Side-chain requirements of a minibinder directed at human MAGI-1

The target, from human membrane-associated guanylate kinase, WW and PDZ domain-containing protein 1 (MAGI-1): GAMGKPFFTRNPSELKGKFIHTKLRKSSRGFGFTVVGGDEPDEFLQIKSLVLDGPAALDGKMETGDVIVSVNDTCVLGHTHAQVVKIFQSIPIGASVDLELCRGYPLPFDPDDPNTSLVTSVAILDKEP

The starting design, a minibinder of 91 residues: SRLEEAIRRLEEYLRIIRENRDDFDEVYYYLEEIEEVLEEYLNPKARRRLERKISGYYLAGSLETLDEAIKFVERAIEELKRALEALRRNQ

Structure prediction before any mutation:
Amino acid sequence: GAMGKPFFTRNPSELKGKFIHTKLRKSSRGFGFTVVGGDEPDEFLQIKSLVLDGPAALDGKMETGDVIVSVNDTCVLGHTHAQVVKIFQSIPIGASVDLELCRGYPLPFDPDDPNTSLVTSVAILDKEP
Amino acid sequence: SRLEEAIRRLEEYLRIIRENRDDFDEVYYYLEEIEEVLEEYLNPKARRRLERKISGYYLAGSLETLDEAIKFVERAIEELKRALEALRRNQ
Repeated sequence: GAMGKPFFTRNPSELKGKFIHTKLRKSSRGFGFTVVGGDEPDEFLQIKSLVLDGPAALDGKMETGDVIVSVNDTCVLGHTHAQVVKIFQSIPIGASVDLELCRGYPLPFDPDDPNTSLVTSVAILDKEP
Repeated sequence: SRLEEAIRRLEEYLRIIRENRDDFDEVYYYLEEIEEVLEEYLNPKARRRLERKISGYYLAGSLETLDEAIKFVERAIEELKRALEALRRNQ
């Protein structure tokens, strides 16, 4: 099969799959899920994991792999990871967030490579006052 | 040196995080302080990965996400220490 770029759209009507609507209350420790993707504007942001007994898991509607389509009626298709996290950060503890999710899209491959350098070149690090 | 001071600060912040693992707000505060220190040392992809680890902790609030962030920071500190040692041998 074709091994090109994963499918992406900014238009929710072009999404295929099961749409899920849910409302989560923000706890003092967040929402109880992690996300993956959204490193570029043409990538979906998808649910990576759910915390046992966290708000998302107790709600019971969200699943790993779900694409985040909207947050409080704002479409976030095409938003970066940082942009969407800022929306979640703006929600006060105790307030609820309305989420629209779309189920049916594969998770991206996103490995950490332990052999890849994290830090800049030594020449840059040697700049002292 | 700036690099020596950065390493000292990073290690102190990790110590505080480990001592206060149950205090979500305090852990998050020091993770943000760590991100600020590392900003000038990490390459762009690594900065993005760290941001993801920290926001993962913020959204999930779990020990697993905290441990992932700590391991990333520990790896960064190890690389900075190796860079410092290399600079000292070449001077």

The site centres on a groove lined by target residues F31 to V35 on one side and the helix bearing H81, V85, F88 and Q89 on the other. The binder's third helix ends here, with its L59 and A60 hydrogen bonding to the target backbone. Around the groove, the target presents a loop containing R29, an acidic patch formed by D39, D110 and D112, and a segment from S117 to T120 that meets the binder's fourth helix and the end of its second. All structures and binding effects described here are computed, so they are plausible estimates and have not been measured.

Each trial makes a substitution in the parent sequence, meaning the best design so far, and is judged against it. Substitutions always refer to the binder.

Trial 1. F24Y leaves predicted affinity about the same. The phenylalanine, in helix 2, rests against target R29, and tyrosine keeps that contact while reaching target S28 as well. Elsewhere, binder R49 settles against target D112 and binder R2 leaves target P129. These shifts bring no net advantage, and the starting design remains the parent sequence.

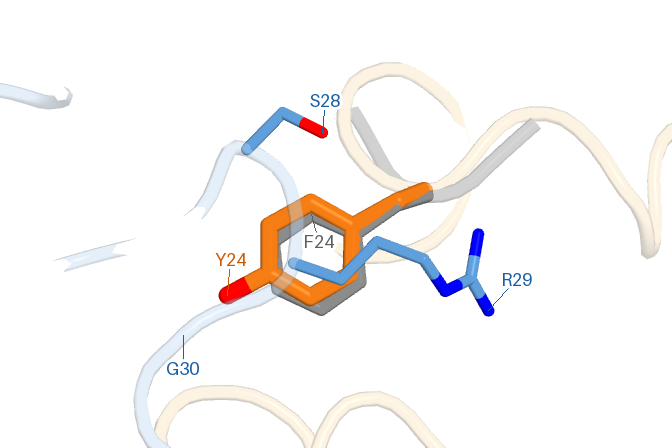
F24Y beside target S28, R29 and G30, with the old side chain in gray, the new one in orange and target residues in blue. Only one of the repeated predictions is pictured each time, with dashes for its possible hydrogen bonds; the text counts only contacts that most of the models share.

Trial 2. E40D produces no appreciable change in predicted affinity. Neither acid makes a lasting contact with the target from this position in helix 2, so shortening the side chain while keeping its charge probably alters little at the interface.

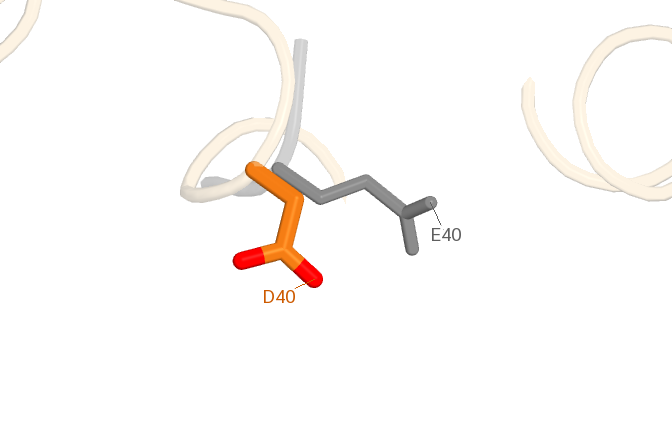
E40D, with no target residue near enough to be drawn.

Trial 3. With L80V, predicted affinity holds steady. The leucine in helix 4 lies against target V119, which the shorter valine only grazes, and binder R2 also loses its contact with target E128. Close hydrophobic packing at position 80 therefore appears dispensable.

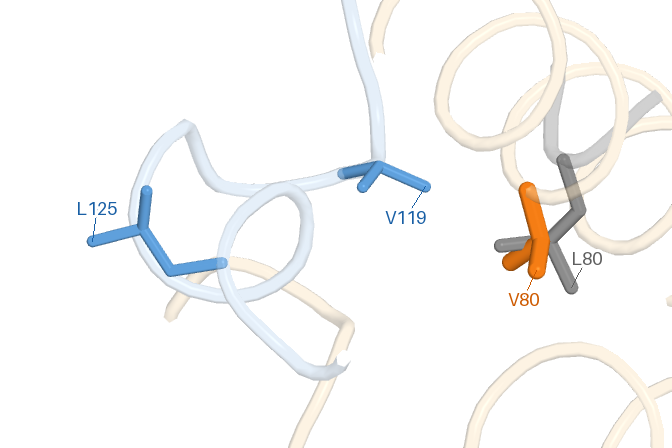
L80V with target V119 and L125.

Trial 4. S62N is predicted to bind about as tightly as the parent sequence. Both small polar residues touch target V51 from the loop after helix 3. The backbone hydrogen bond between binder A60 and target F33 disappears, as do the contacts of binder R2 with target E128 and P129, while the backbone of binder L3 gains a bond to target D126. These changes may be minor or may offset one another.

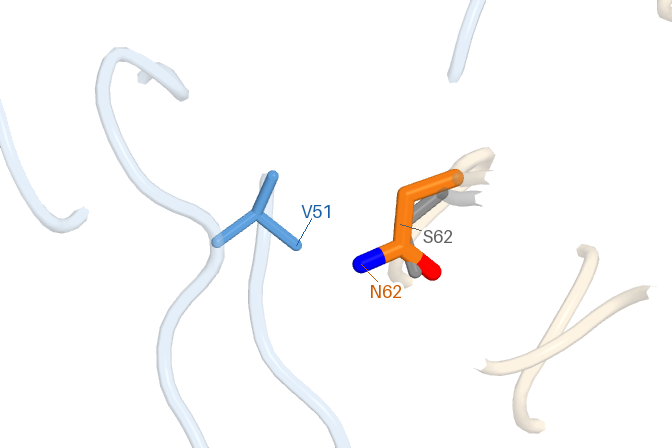
S62N next to target V51.

Trial 5. E51Y gives a predicted gain in affinity. The glutamate in helix 3 scarcely reaches target A82, whereas tyrosine lies against both H81 and A82 of the target helix. The added packing may help, but so may the removal of a negative charge from a helix that faces the target's acidic patch, and this trial cannot separate the two. E51Y is carried into the parent sequence.

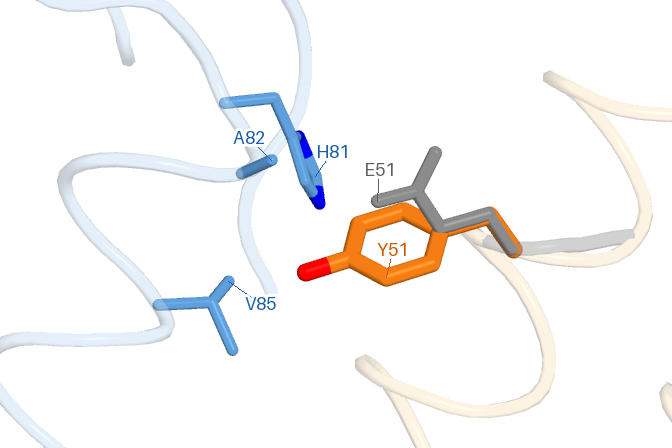
E51Y alongside target H81, A82 and V85.

Trial 6. Predicted affinity falls sharply with Y58H. The tyrosine, near the end of helix 3, hydrogen bonds to target K26 and lies against both that lysine and target Q89. Histidine touches and hydrogen bonds to Q89 but loses K26, presumably because it is too short. Binder S55 also loses its hydrogen bond to target H81 and its contact with target V85, and binder R2 approaches the like charge of target K127. New packing of binder Y41 on target I124 and binder R48 on target D39 does not compensate.

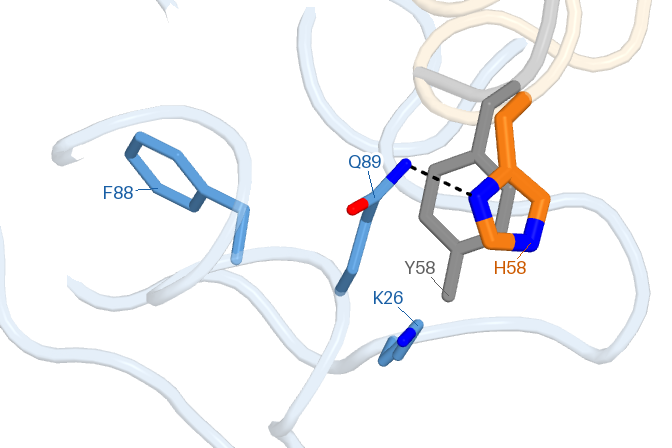
Y58H among target K26, F88 and Q89.

Trial 7. Y41P makes little difference to predicted affinity. The tyrosine at the end of helix 2 shares a backbone hydrogen bond with target T120 and touches target L125. Proline gives up the L125 contact but keeps the bond, which suggests that the main chain matters more here than the ring.

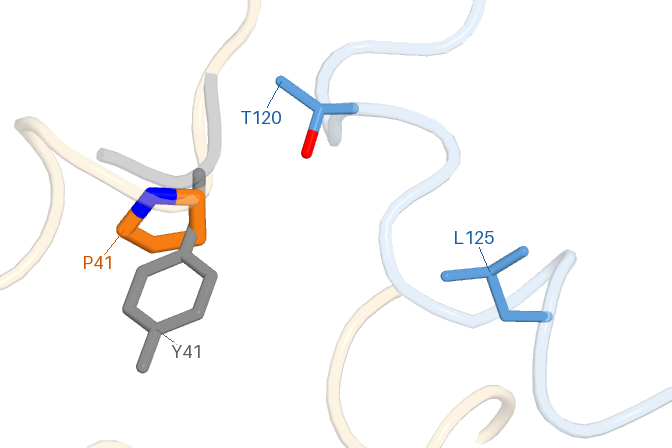
Y41P with target T120 and L125.

Trial 8. The Y51W variant is predicted to bind more weakly. Tryptophan stays against target A82 but replaces the tyrosine's packing on target H81 with a hydrogen bond, while binder S55 loses its own bond to that histidine. The larger ring may disturb the arrangement around H81, and Y51 is retained.

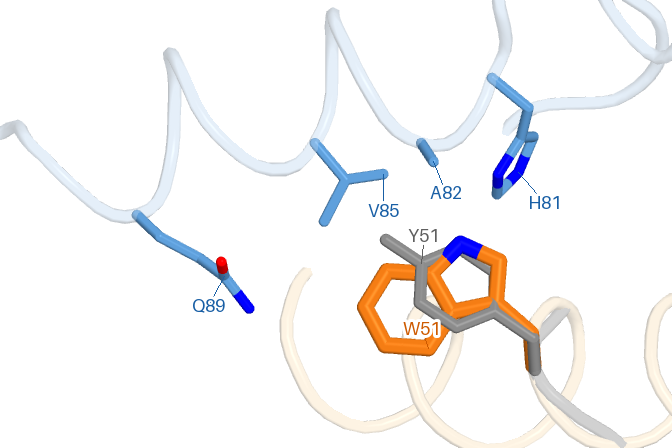
Y51W beside target H81, A82, V85 and Q89.

Trial 9. Y57D causes a large predicted loss of affinity. The tyrosine in helix 3 only brushes target R29, and the variant cannot be placed reliably on the target, so the contacts do not explain the result. One possibility is that the ring supports the binder's own structure near the groove, a role that would ill suit aspartate, which is small, charged and a poor helix former.

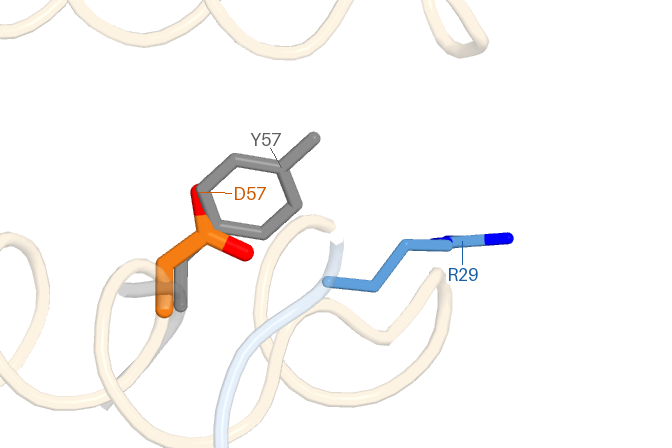
Y57D near target R29.

Trial 10. Predicted affinity is lower with Y58M. Methionine maintains the contact with target Q89 but loses both the packing and the hydrogen bond with target K26. Since histidine also loses that lysine, the likely merit of tyrosine is that its ring and hydroxyl together span K26 and Q89.

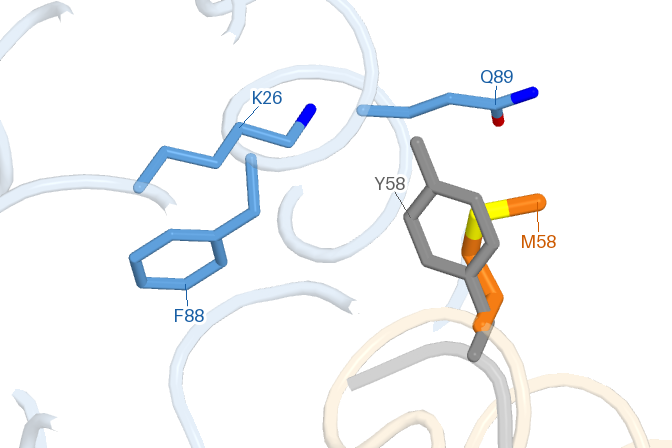
Y58M with target K26, F88 and Q89.

Trial 11. G61I leaves predicted affinity essentially level. The glycine, just beyond helix 3, hydrogen bonds through its backbone to target R29. Isoleucine keeps the bond between the backbones and exchanges the remaining hydrogen bonding for side-chain packing, while binder F24 loses its contact with R29. Binder Y41, R48 and A60 gain contacts with target I124, D39 and G32, respectively, but the rearrangement yields no net benefit.

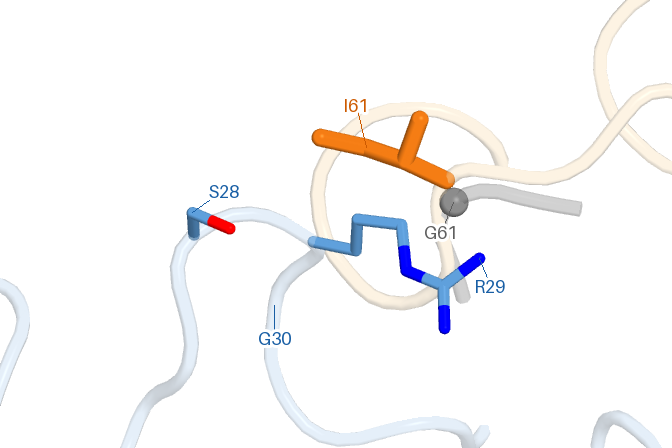
G61I beside target S28, R29 and G30.

Trial 12. F24L is predicted to bind far more weakly. Leucine still touches target R29, and the only other change is added packing between binder R49 and target D112, so the pattern of contacts does not account for the loss. A flat aromatic ring can stack against the guanidinium group of arginine, and the inability of leucine to do so is a plausible cause.

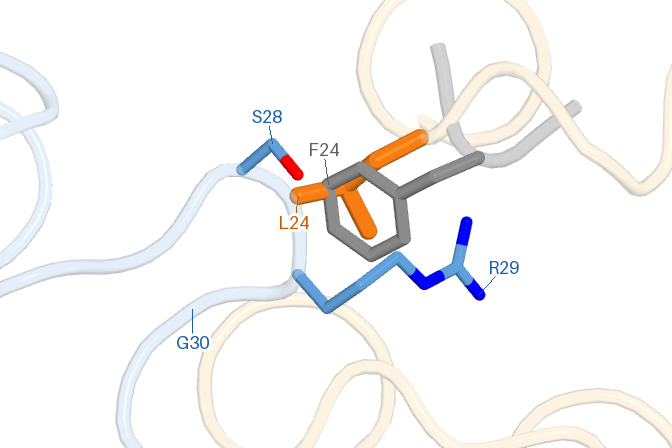
F24L with target S28, R29 and G30.

Trial 13. K53A lowers predicted affinity. The lysine in helix 3 forms a salt bridge with target D112, whereas alanine has no persistent contact. Although binder R48 gains a contact with target D39, the positive charge facing D112 appears worth keeping.

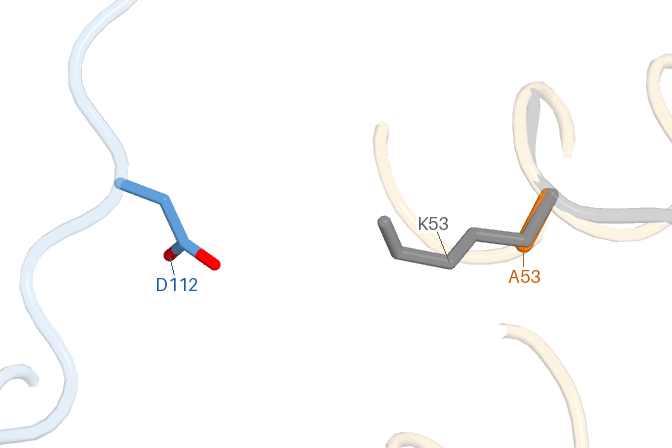
K53A and target D112.

Trial 14. With Y51L, predicted affinity is about the same. Leucine makes no stable contact with the target, yet it matches a tyrosine that lies against target H81 and A82. The gain in trial 5 may therefore owe more to removing glutamate than to adding a ring, with tryptophan perhaps too bulky a replacement. The parent sequence keeps Y51.

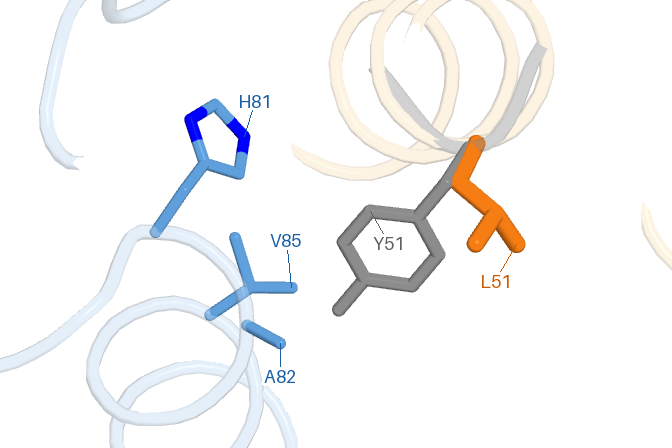
Y51L alongside target H81, A82 and V85.

Trial 15. E79D brings neither a predicted gain nor a predicted loss. From helix 4, glutamate lies along target S117 to V119, hydrogen bonding to S117 and to the backbone of L118 and V119. Aspartate retains only the bond to L118 and the packing on V119, while binder R48 gains a contact with target D39. The full network does not seem necessary.

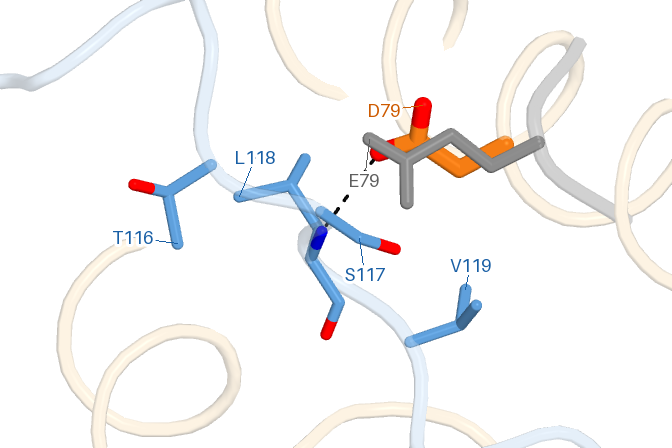
E79D with target T116, S117, L118 and V119.

Trial 16. Predicted affinity hardly moves with A86L. Neither residue engages the target steadily from this position late in helix 4. The neighbouring binder residue L87 gains a contact with target L125, without evident benefit.

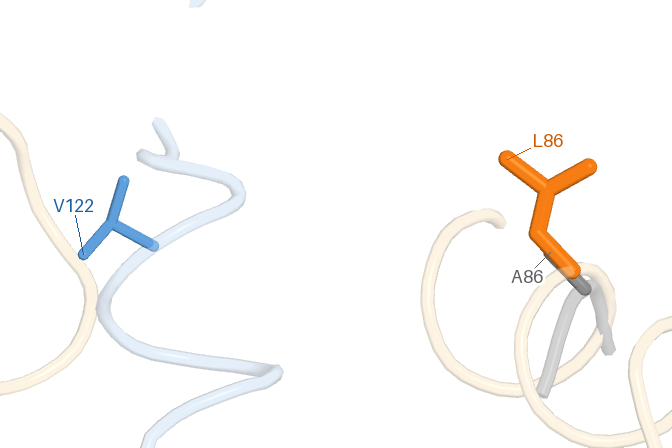
A86L near target V122.

Trial 17. With A60I, predicted affinity falls steeply. The alanine ends helix 3 at the groove, where its backbone hydrogen bonds to that of target F33. The variant has no dependable modelled position, so its contacts are unknown. So close an approach between main chains probably leaves too little room for a bulky, β-branched side chain.

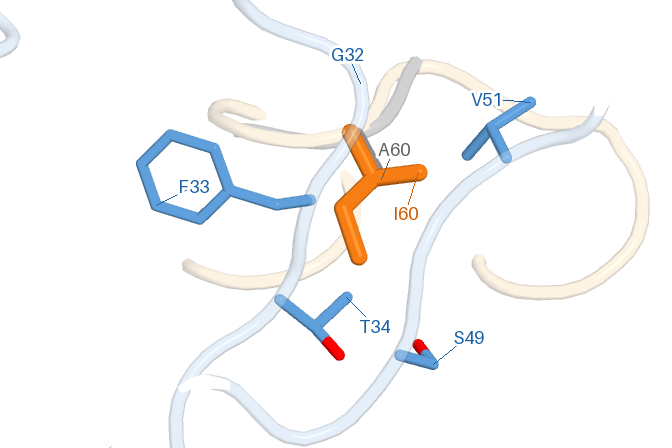
A60I laid onto the pose of the parent sequence, with target G32, F33, T34, S49 and V51.

Trial 18. F24Y, now made in a parent sequence carrying E51Y, raises predicted affinity. Tyrosine again keeps the contact with target R29 and adds target S28, although binder G61 loses its hydrogen bond to the backbone of R29. The ring plausibly preserves stacking on the arginine while the hydroxyl suits the polar loop. The contacts do not explain why the same substitution is neutral in trial 1, and its benefit may depend on the sequence background. F24Y is carried forward.

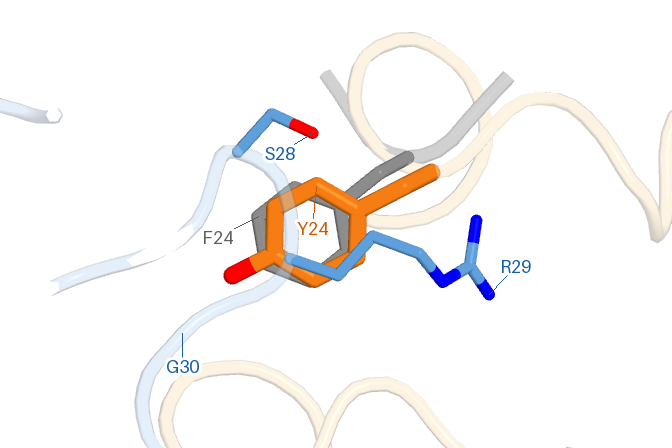
F24Y beside target S28, R29 and G30.

Trial 19. Y41F is predicted to bind about as well as the parent sequence, which stays as it is. Phenylalanine keeps the backbone hydrogen bond with target T120, as proline does, again suggesting that the side chain contributes little.

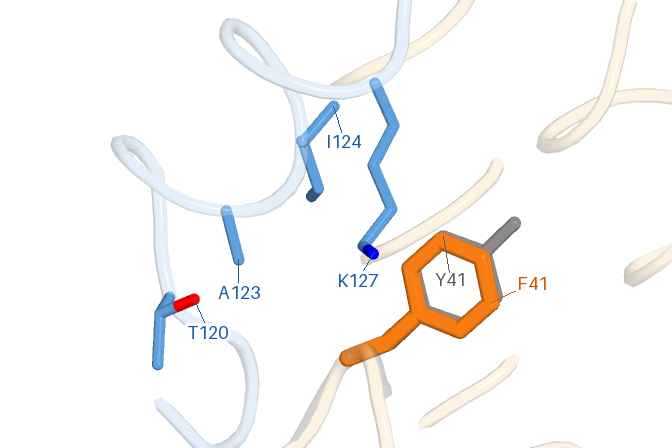
Y41F with target T120, A123, I124 and K127.

The best design overall is F24Y+E51Y, whose predicted affinity is much higher than that of the starting design and whose interface is modelled with confidence.

Its sequence: SRLEEAIRRLEEYLRIIRENRDDYDEVYYYLEEIEEVLEEYLNPKARRRLYRKISGYYLAGSLETLDEAIKFVERAIEELKRALEALRRNQ

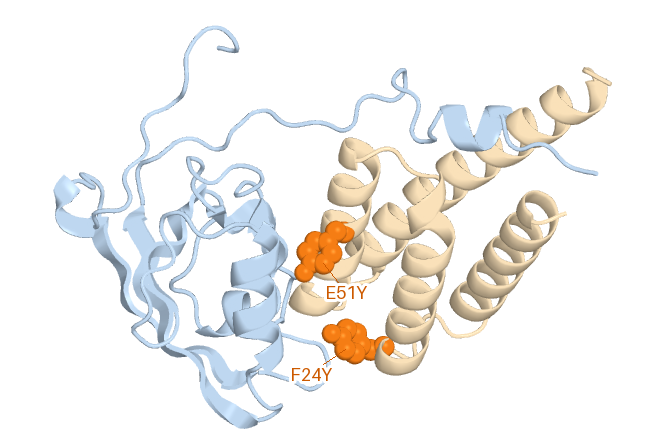
The whole final complex, with the target in pale blue, the binder in pale orange and the side chains changed by F24Y+E51Y as orange spheres.

The predictions favor a binder that fits the end of helix 3 closely into the groove and supports it on either side. Binder position 58 is best served by a tyrosine spanning target K26 and Q89, position 60 by a small residue such as alanine, and position 24 by an aromatic ring against target R29, preferably tyrosine when Y51 is present. Binder position 53 benefits from a positive charge opposite target D112, and position 51 from an uncharged residue such as tyrosine or leucine. Binder Y57 is worth keeping despite its slight contact. The modelled interface also includes binder L59 in the groove, binder R49 and R52 at the acidic patch, and binder L42, N43, F72 and R75 around target L118, although no trial tests them.

Binder positions 40, 41, 61, 62, 79, 80 and 86 accept the substitutions tried, without predicted gain. The predictions disfavor leucine at 24, glutamate or tryptophan at 51, loss of the charge at 53, aspartate at 57, side chains at 58 that let go of target K26, and branched bulk at 60.